Our target was a UspA domain-containing protein, with this sequence: MSSLLVGVDNSSSSRRAVAFAARLASESGASLRIVHVIPWSPYSFSTPAENEHRSASKQMEIAAADQQIMQPALAATQEFTVTPTTTIVHGNPAETLASMAERLEGAHIIVGRTGDSKFKQVIFGSTPSKLIQISSTPVTVIP

The starting minibinder was: GKLYFSKKESIDFIKKVVRPEEKKVDVEKLKKFSLDELRLASRLVYDFGKSTFNDPEEEKEHFVDMLTKKLEYLMKSGKLEEFLKALQ

The predicted pose of the binder on its target:
Amino acid sequence: MSSLLVGVDNSSSSRRAVAFAARLASESGASLRIVHVIPWSPYSFSTPAENEHRSASKQMEIAAADQQIMQPALAATQEFTVTPTTTIVHGNPAETLASMAERLEGAHIIVGRTGDSKFKQVIFGSTPSKLIQISSTPVTVIP
Amino acid sequence: GKLYFSKKESIDFIKKVVRPEEKKVDVEKLKKFSLDELRLASRLVYDFGKSTFNDPEEEKEHFVDMLTKKLEYLMKSGKLEEFLKALQ
């Protein structure tokens, strides 16, 4: 059975991407996974003490993402007959989505064209741009 | 439950899974740790909050991937010795 993996943030195109994915899952019987990736990079130095100190802040980031991003995304699925699963995780957004899709037996990735960017003139966000370069599975970009 | 490795446990963990001459992580050895051990280890090297994975195997694969990337970064950037000294 096919799987749909929708990457979300706090943007309107992301909410449209969730609605698109939910409708497609409902119509096809595919499973739906909603994922928010909180940006974090392994390619920087931090001491063990700094890592330990930041643990509570990371937990608060996940709780905030759940309330501000994941719950509204789940609300966008309510009009469709679908029971999505959700994941909030730290990592590089495009790399994490691509890796998860592979682990889900080639899940179809769905994302909004633009993200939660402070640069209002962004036409095509960095996550979908990177995904089309690295993904081994289909990617749908929703305007 | 246990929230952190001790400093000795952390050093022992790192030395068990890295091959510093090759600047590589022995990923097959890392995969043999339990999910609980990987959760403890991940607090050491990339500091994460609670993740909301639905599947323990998926969570384990994520931690293996992140630990591998971080430890190899430390080796390739020449920072592993500095990191180990900060544990002491």

The structures and effects you will see are all computed predictions, untested by experiment.

Relative to the starting design, our first template, p.Tyr73Lys was predicted to make a far poorer binder. In helix 4 of the binder, Tyr73 had rested against the target's loop residues Tyr43, Ser44 and Phe45. The mutant could not be placed reliably on the target, so we can only infer that a positive charge suited this aromatic patch badly. The template kept its tyrosine.

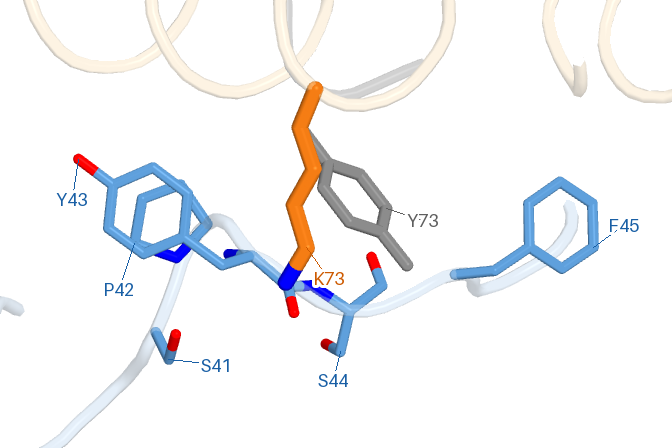
Here p.Tyr73Lys is laid onto the template's pose near target Tyr43, Ser44 and Phe45, with the old side chain gray, the new one orange and target residues blue. Only one of the repeated predictions is pictured each time, with dashes for its possible hydrogen bonds; only those that persist from model to model count as bonds in the text.

In a binder loop, p.Thr52Ser had a neutral influence on modelled binding. Threonine and serine both hydrogen-bonded to the backbone of target Ile88, so their shared hydroxyl probably mattered more than threonine's methyl group. The template was unchanged.

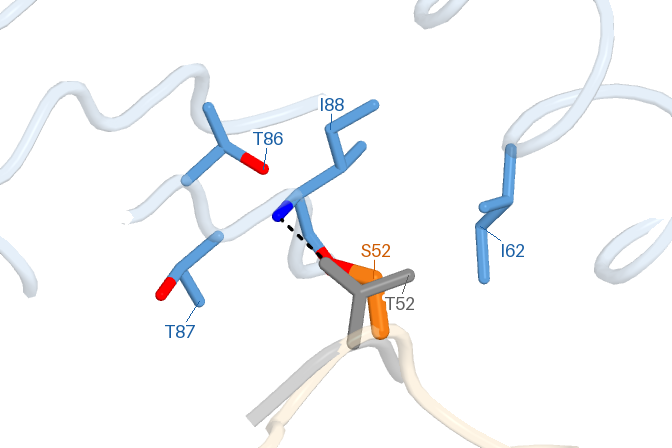
This is p.Thr52Ser beside target Thr86, Thr87 and Ile88.

In terms of predicted binding, p.Tyr73Thr was neither a gain nor a loss. Threonine still touched target Tyr43, and traded Ser44 and Phe45 for Pro42. The ring therefore seemed dispensable, which points to lysine's charge or length as the earlier problem. The mutation was not kept.

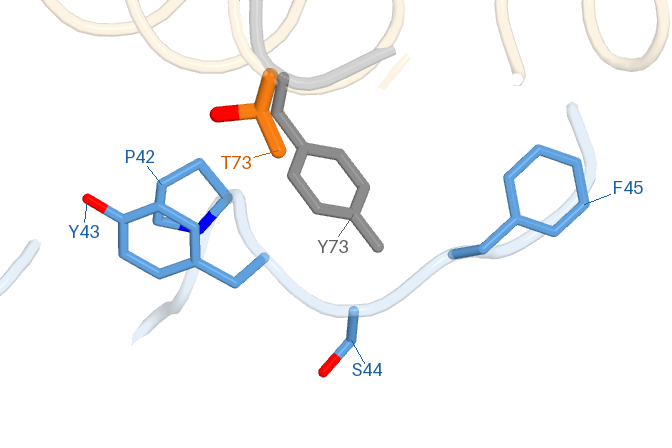
Here p.Tyr73Thr appears with the target loop from Pro42 to Phe45.

The p.Asp47Gly mutant was predicted to bind the target far better. Either residue at this binder loop position only grazed target Asn51, Arg54, Ser55 and Lys58, so direct contacts did not explain the gain. Nearby, however, binder Arg43 formed a salt bridge with target Glu52, while binder Lys50 and Ser51 settled against target Gln59 and Val89, respectively. Binder Tyr4 and Lys69 gave up some packing. Glycine's backbone freedom may have let the loop fit more closely. This mutant became the template.

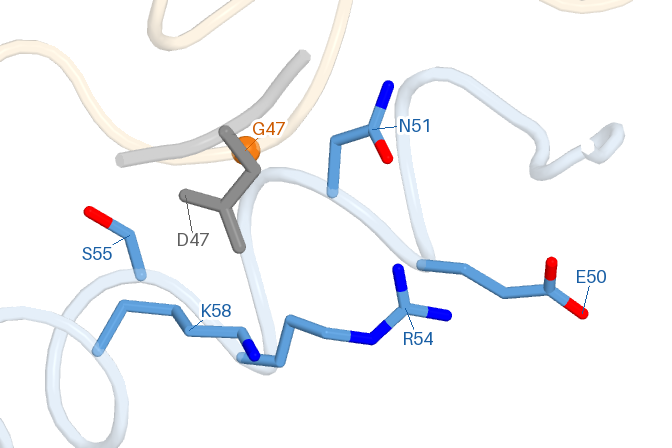
You see p.Asp47Gly opposite target Asn51, Arg54, Ser55 and Lys58.

Computed binding of the p.Tyr46Thr mutant was essentially unchanged. From binder helix 3, threonine leaned on target Trp40 as tyrosine had, suggesting that this contact did not require a large ring. The template stayed as it was.

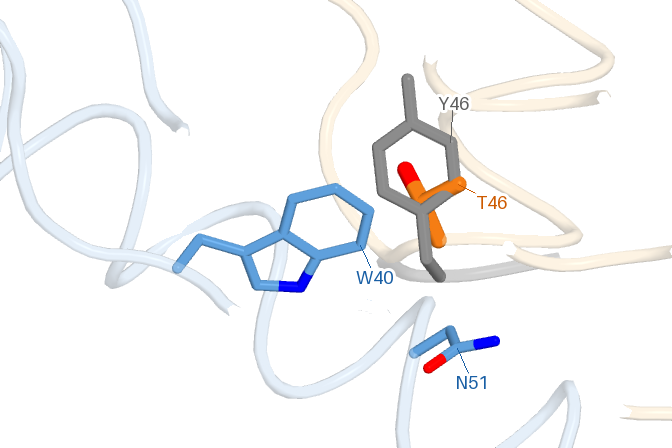
This view shows p.Tyr46Thr with target Trp40 and Asn51.

Relative to the template, p.Glu61Met gave an equivalent binder in the predictions. This helix 4 position lost its salt bridge to target Arg103 but still lay against that side chain. The charge pair apparently added little that methionine's packing could not supply. Glutamate stayed.

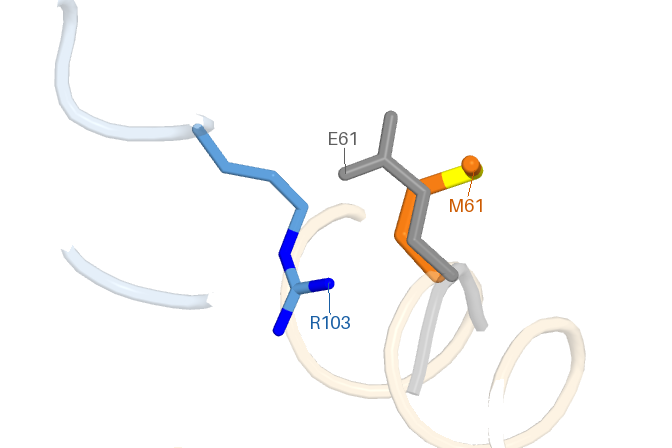
Here is p.Glu61Met next to target Arg103.

Back in binder helix 3, p.Tyr46Trp was neutral for predicted binding. Tryptophan kept the packing against target Trp40, added a backbone hydrogen bond to it, and reached target His90. Notice that extra contacts did not by themselves bring a gain. The mutation was not carried forward.

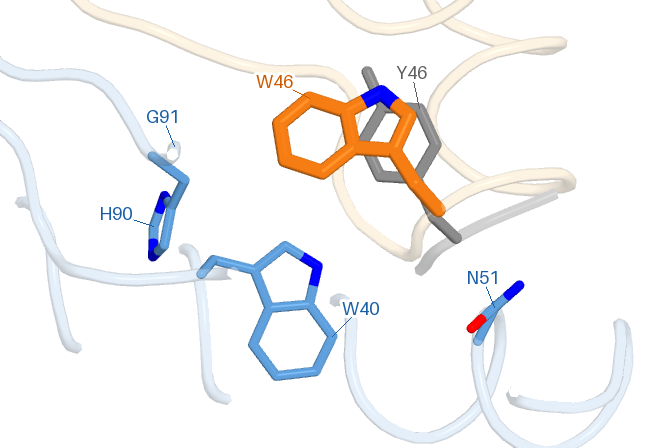
This is p.Tyr46Trp among target Trp40, Asn51, His90 and Gly91.

For modelled binding, p.Met66Arg was a large step backward from the template. Methionine, in binder helix 4, had nestled against target Trp40 and Gly91, whereas the mutant gave no dependable bound structure. Plausibly, arginine's charged group was too costly to bury beside the tryptophan. Methionine remained.

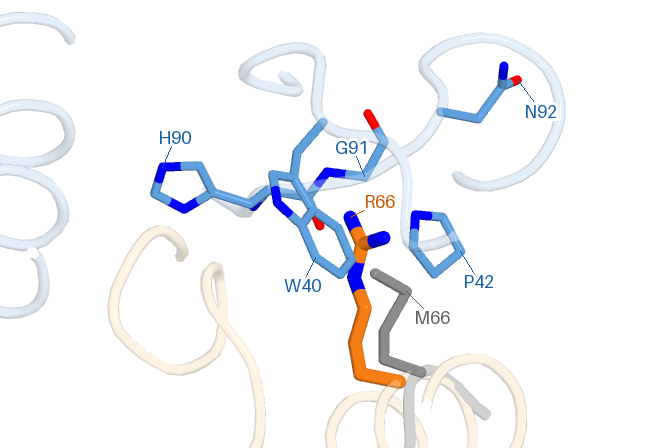
Here p.Met66Arg is superimposed on the template's pose near target Trp40, Pro42 and Gly91.

The p.Tyr46Asp mutant was expected to bind about as well as the template. Aspartate still touched target Trp40, now with a hydrogen bond, and its backbone bonded to target Lys58. Meanwhile, binder Arg43 lost its salt bridge to target Glu52. Gains and losses may have cancelled at this tolerant position, and the template kept tyrosine.

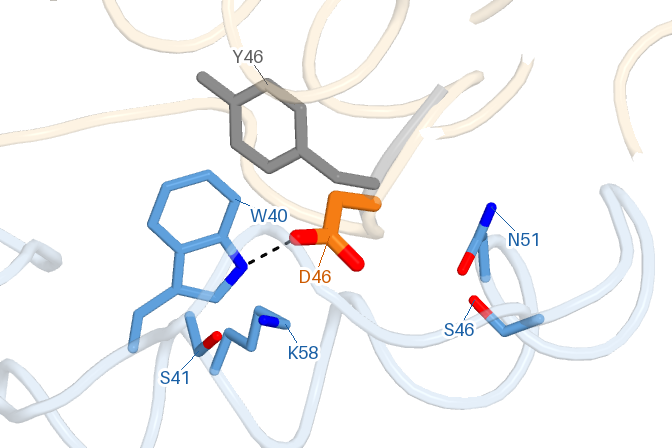
You see p.Tyr46Asp with target Trp40, Asn51 and Lys58.

Predicted binding of the p.Leu74Lys mutant was impaired. Leucine in binder helix 4 had lain against target Phe45, but lysine found no lasting partner. The binder also lost the Arg43 salt bridge, along with hydrogen bonds from its His62 and Lys70 to the target backbone. The phenyl ring probably needed a nonpolar neighbour, and leucine was retained.

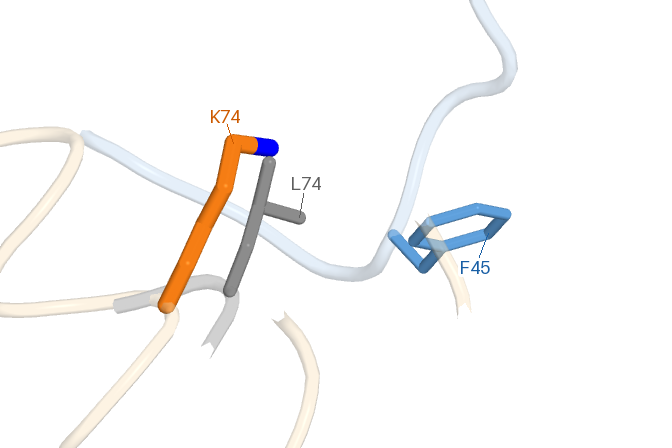
This view shows p.Leu74Lys beside target Phe45.

Compared with the template, p.Phe48Met made a binder of similar predicted strength. From the binder loop, methionine met target Trp40, Lys58 and His90, just as phenylalanine had. One hydrophobic side chain seemed able to stand in for another, and the template did not change.

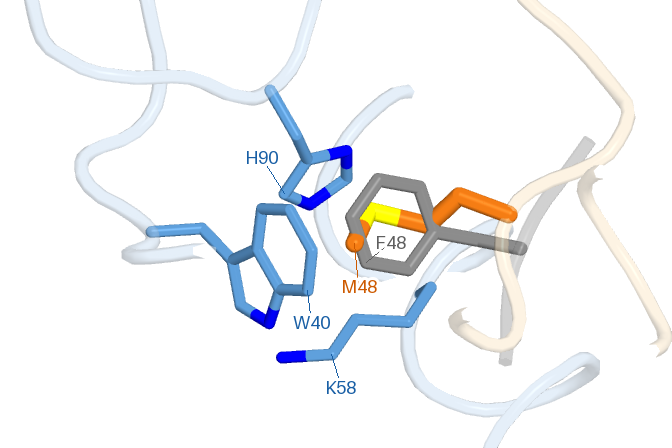
Here is p.Phe48Met with target Trp40, Lys58 and His90.

In the same binder loop, p.Ser51Tyr strongly disfavored computed binding. The small serine had sat against target Val89; with tyrosine, no trustworthy arrangement of the complex emerged. A reasonable inference is that the loop ran too close to the target strand to admit a ring. Serine stayed.

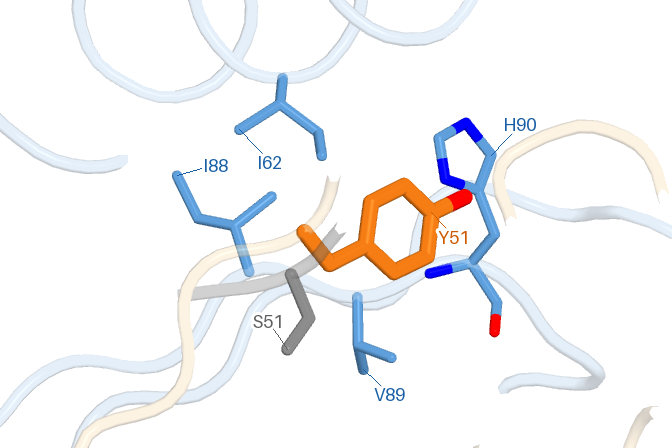
Here p.Ser51Tyr is overlaid on the template's pose near target Ile88, Val89 and His90.

In terms of predicted binding, p.Phe48Val was an improvement over the template. Valine kept target Lys58 and His90 as neighbours and, in this model, let go of Trp40. No new contact explained the gain, though a compact, branched side chain may have fitted more comfortably than phenylalanine or methionine. The mutation joined p.Asp47Gly in the template.

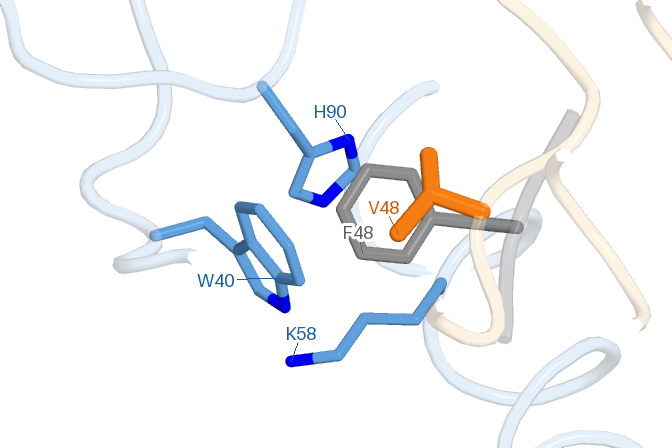
This is p.Phe48Val with target Trp40, Lys58 and His90.

The p.Arg43Val mutant was modelled as binding the target better. Arginine in binder helix 3 had formed a salt bridge with target Glu52 and touched Ser55; valine simply rested against Glu52. Alongside it, binder Leu44 reached target Pro48, and binder Tyr46 gained hydrogen bonds with target Trp40. Perhaps the shorter side chain let the helix seat itself better, outweighing the lost charge pair. This mutant became the template.

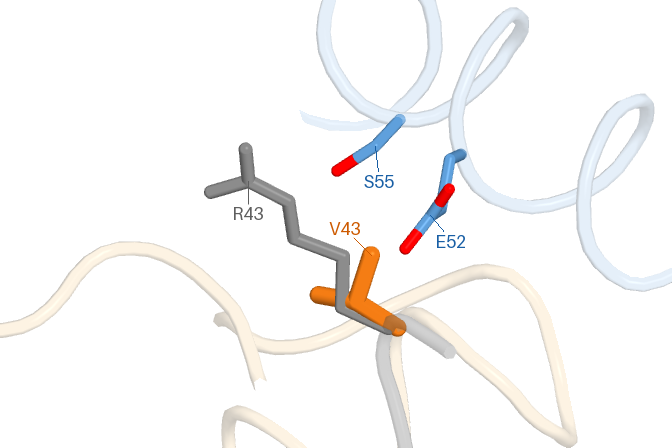
You see p.Arg43Val beside target Glu52 and Ser55.

For predicted binding, p.Glu58Phe was a major setback. The glutamate in binder helix 4 had paired with target Arg33, and the mutant could not be positioned with any certainty. Phenylalanine cannot make that salt bridge, although its bulk may also have been to blame. Glutamate was kept.

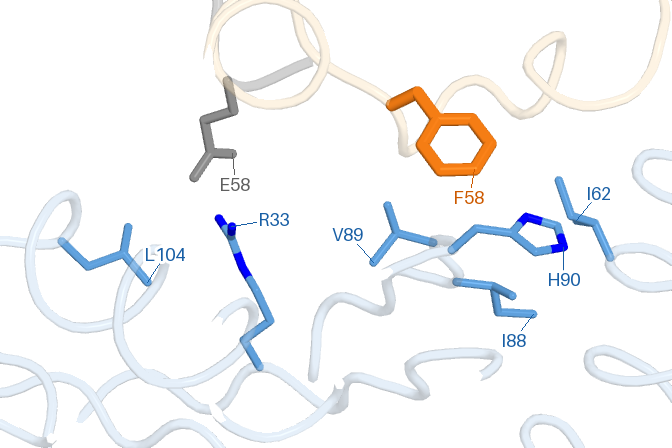
Here p.Glu58Phe is laid onto the template's pose near target Arg33, Val89 and Leu104.

The p.Val48Gln mutant was predicted to bind far worse. In the current template, valine touched target Trp40 as well as Lys58 and His90. Glutamine kept the latter two and hydrogen-bonded to His90, but lost Trp40. Binder Leu44 also left target Pro48, and binder Tyr46 lost its hydrogen bonds to Trp40. A polar amide probably unsettled a site that preferred nonpolar groups, and valine stayed.

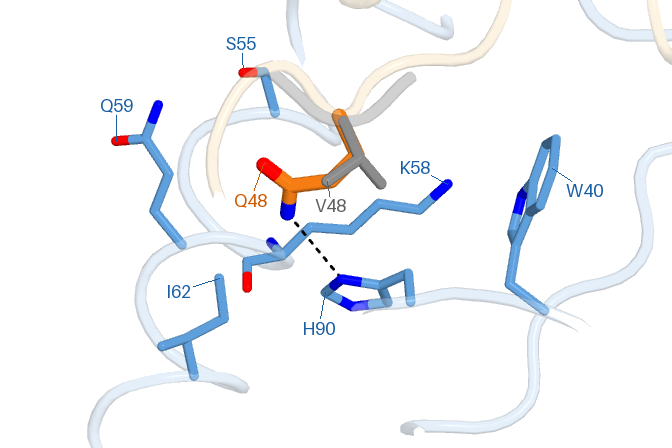
This view shows p.Val48Gln with target Trp40, Lys58 and His90.

Modelled binding of the p.Phe53Tyr mutant was weakened. Both rings reached from the binder loop to target Thr87, Val89 and Met100, and tyrosine added a hydrogen bond to target Arg103. Yet binder Leu44 lost target Pro48, and binder Tyr46 lost target Pro42 and its bond to the Trp40 backbone. Accommodating the hydroxyl may have shifted the binder. The mutation was not kept.

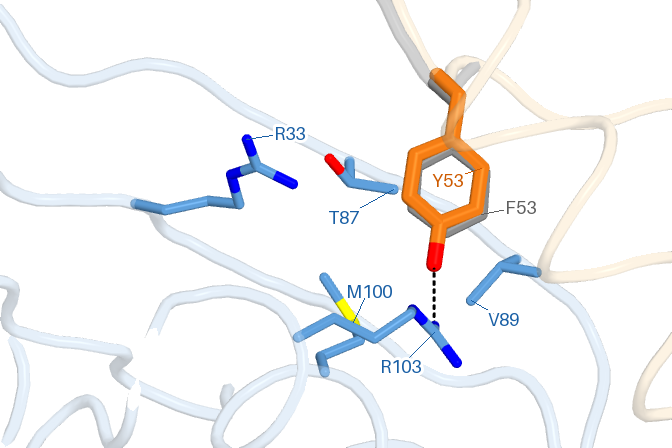
Here is p.Phe53Tyr among target Thr87, Val89, Met100 and Arg103.

So the best design overall was p.Arg43Val+p.Asp47Gly+p.Phe48Val. Its interface was modelled with confidence, and it was predicted to bind far better than the start. Its sequence was: GKLYFSKKESIDFIKKVVRPEEKKVDVEKLKKFSLDELRLASVLVYGVGKSTFNDPEEEKEHFVDMLTKKLEYLMKSGKLEEFLKALQ

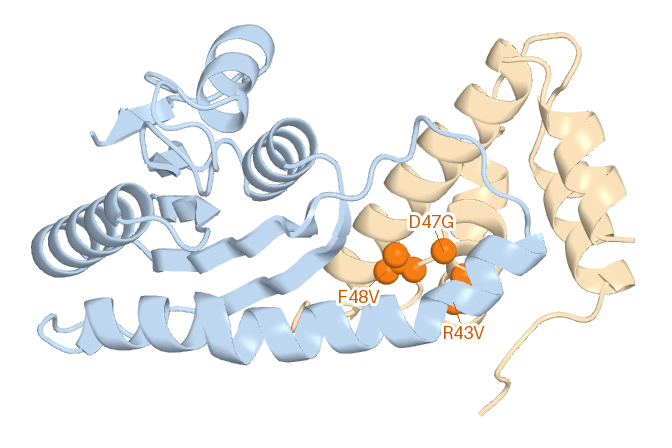
This is the whole complex, with the target pale blue, the binder pale orange and the side chains that differ from the start as orange spheres.

What, then, did this target want from a binder? The predictions favored compact residues in and after binder helix 3: valine at 43 against target Glu52, glycine at 47, valine at 48 against target Trp40, Lys58 and His90, and serine at 51 against target Val89. They favored nonpolar contacts from binder Phe53 to target Val89 and Met100, from binder Met66 near target Trp40, and from binder Leu74 to target Phe45. They also favored keeping the binder's acidic Glu58 opposite target Arg33. Binder helix 5 covered target Phe45, Thr47 and Pro48, though no mutant probed it.

Binder position 46 tolerated varied side chains, while 52 accepted serine, 61 methionine and 73 threonine. What the predictions argued against was positive charge at binder positions 66, 73 and 74, bulky rings at 51 and 58, and added polar groups at 48 and 53, even where those groups made a new hydrogen bond.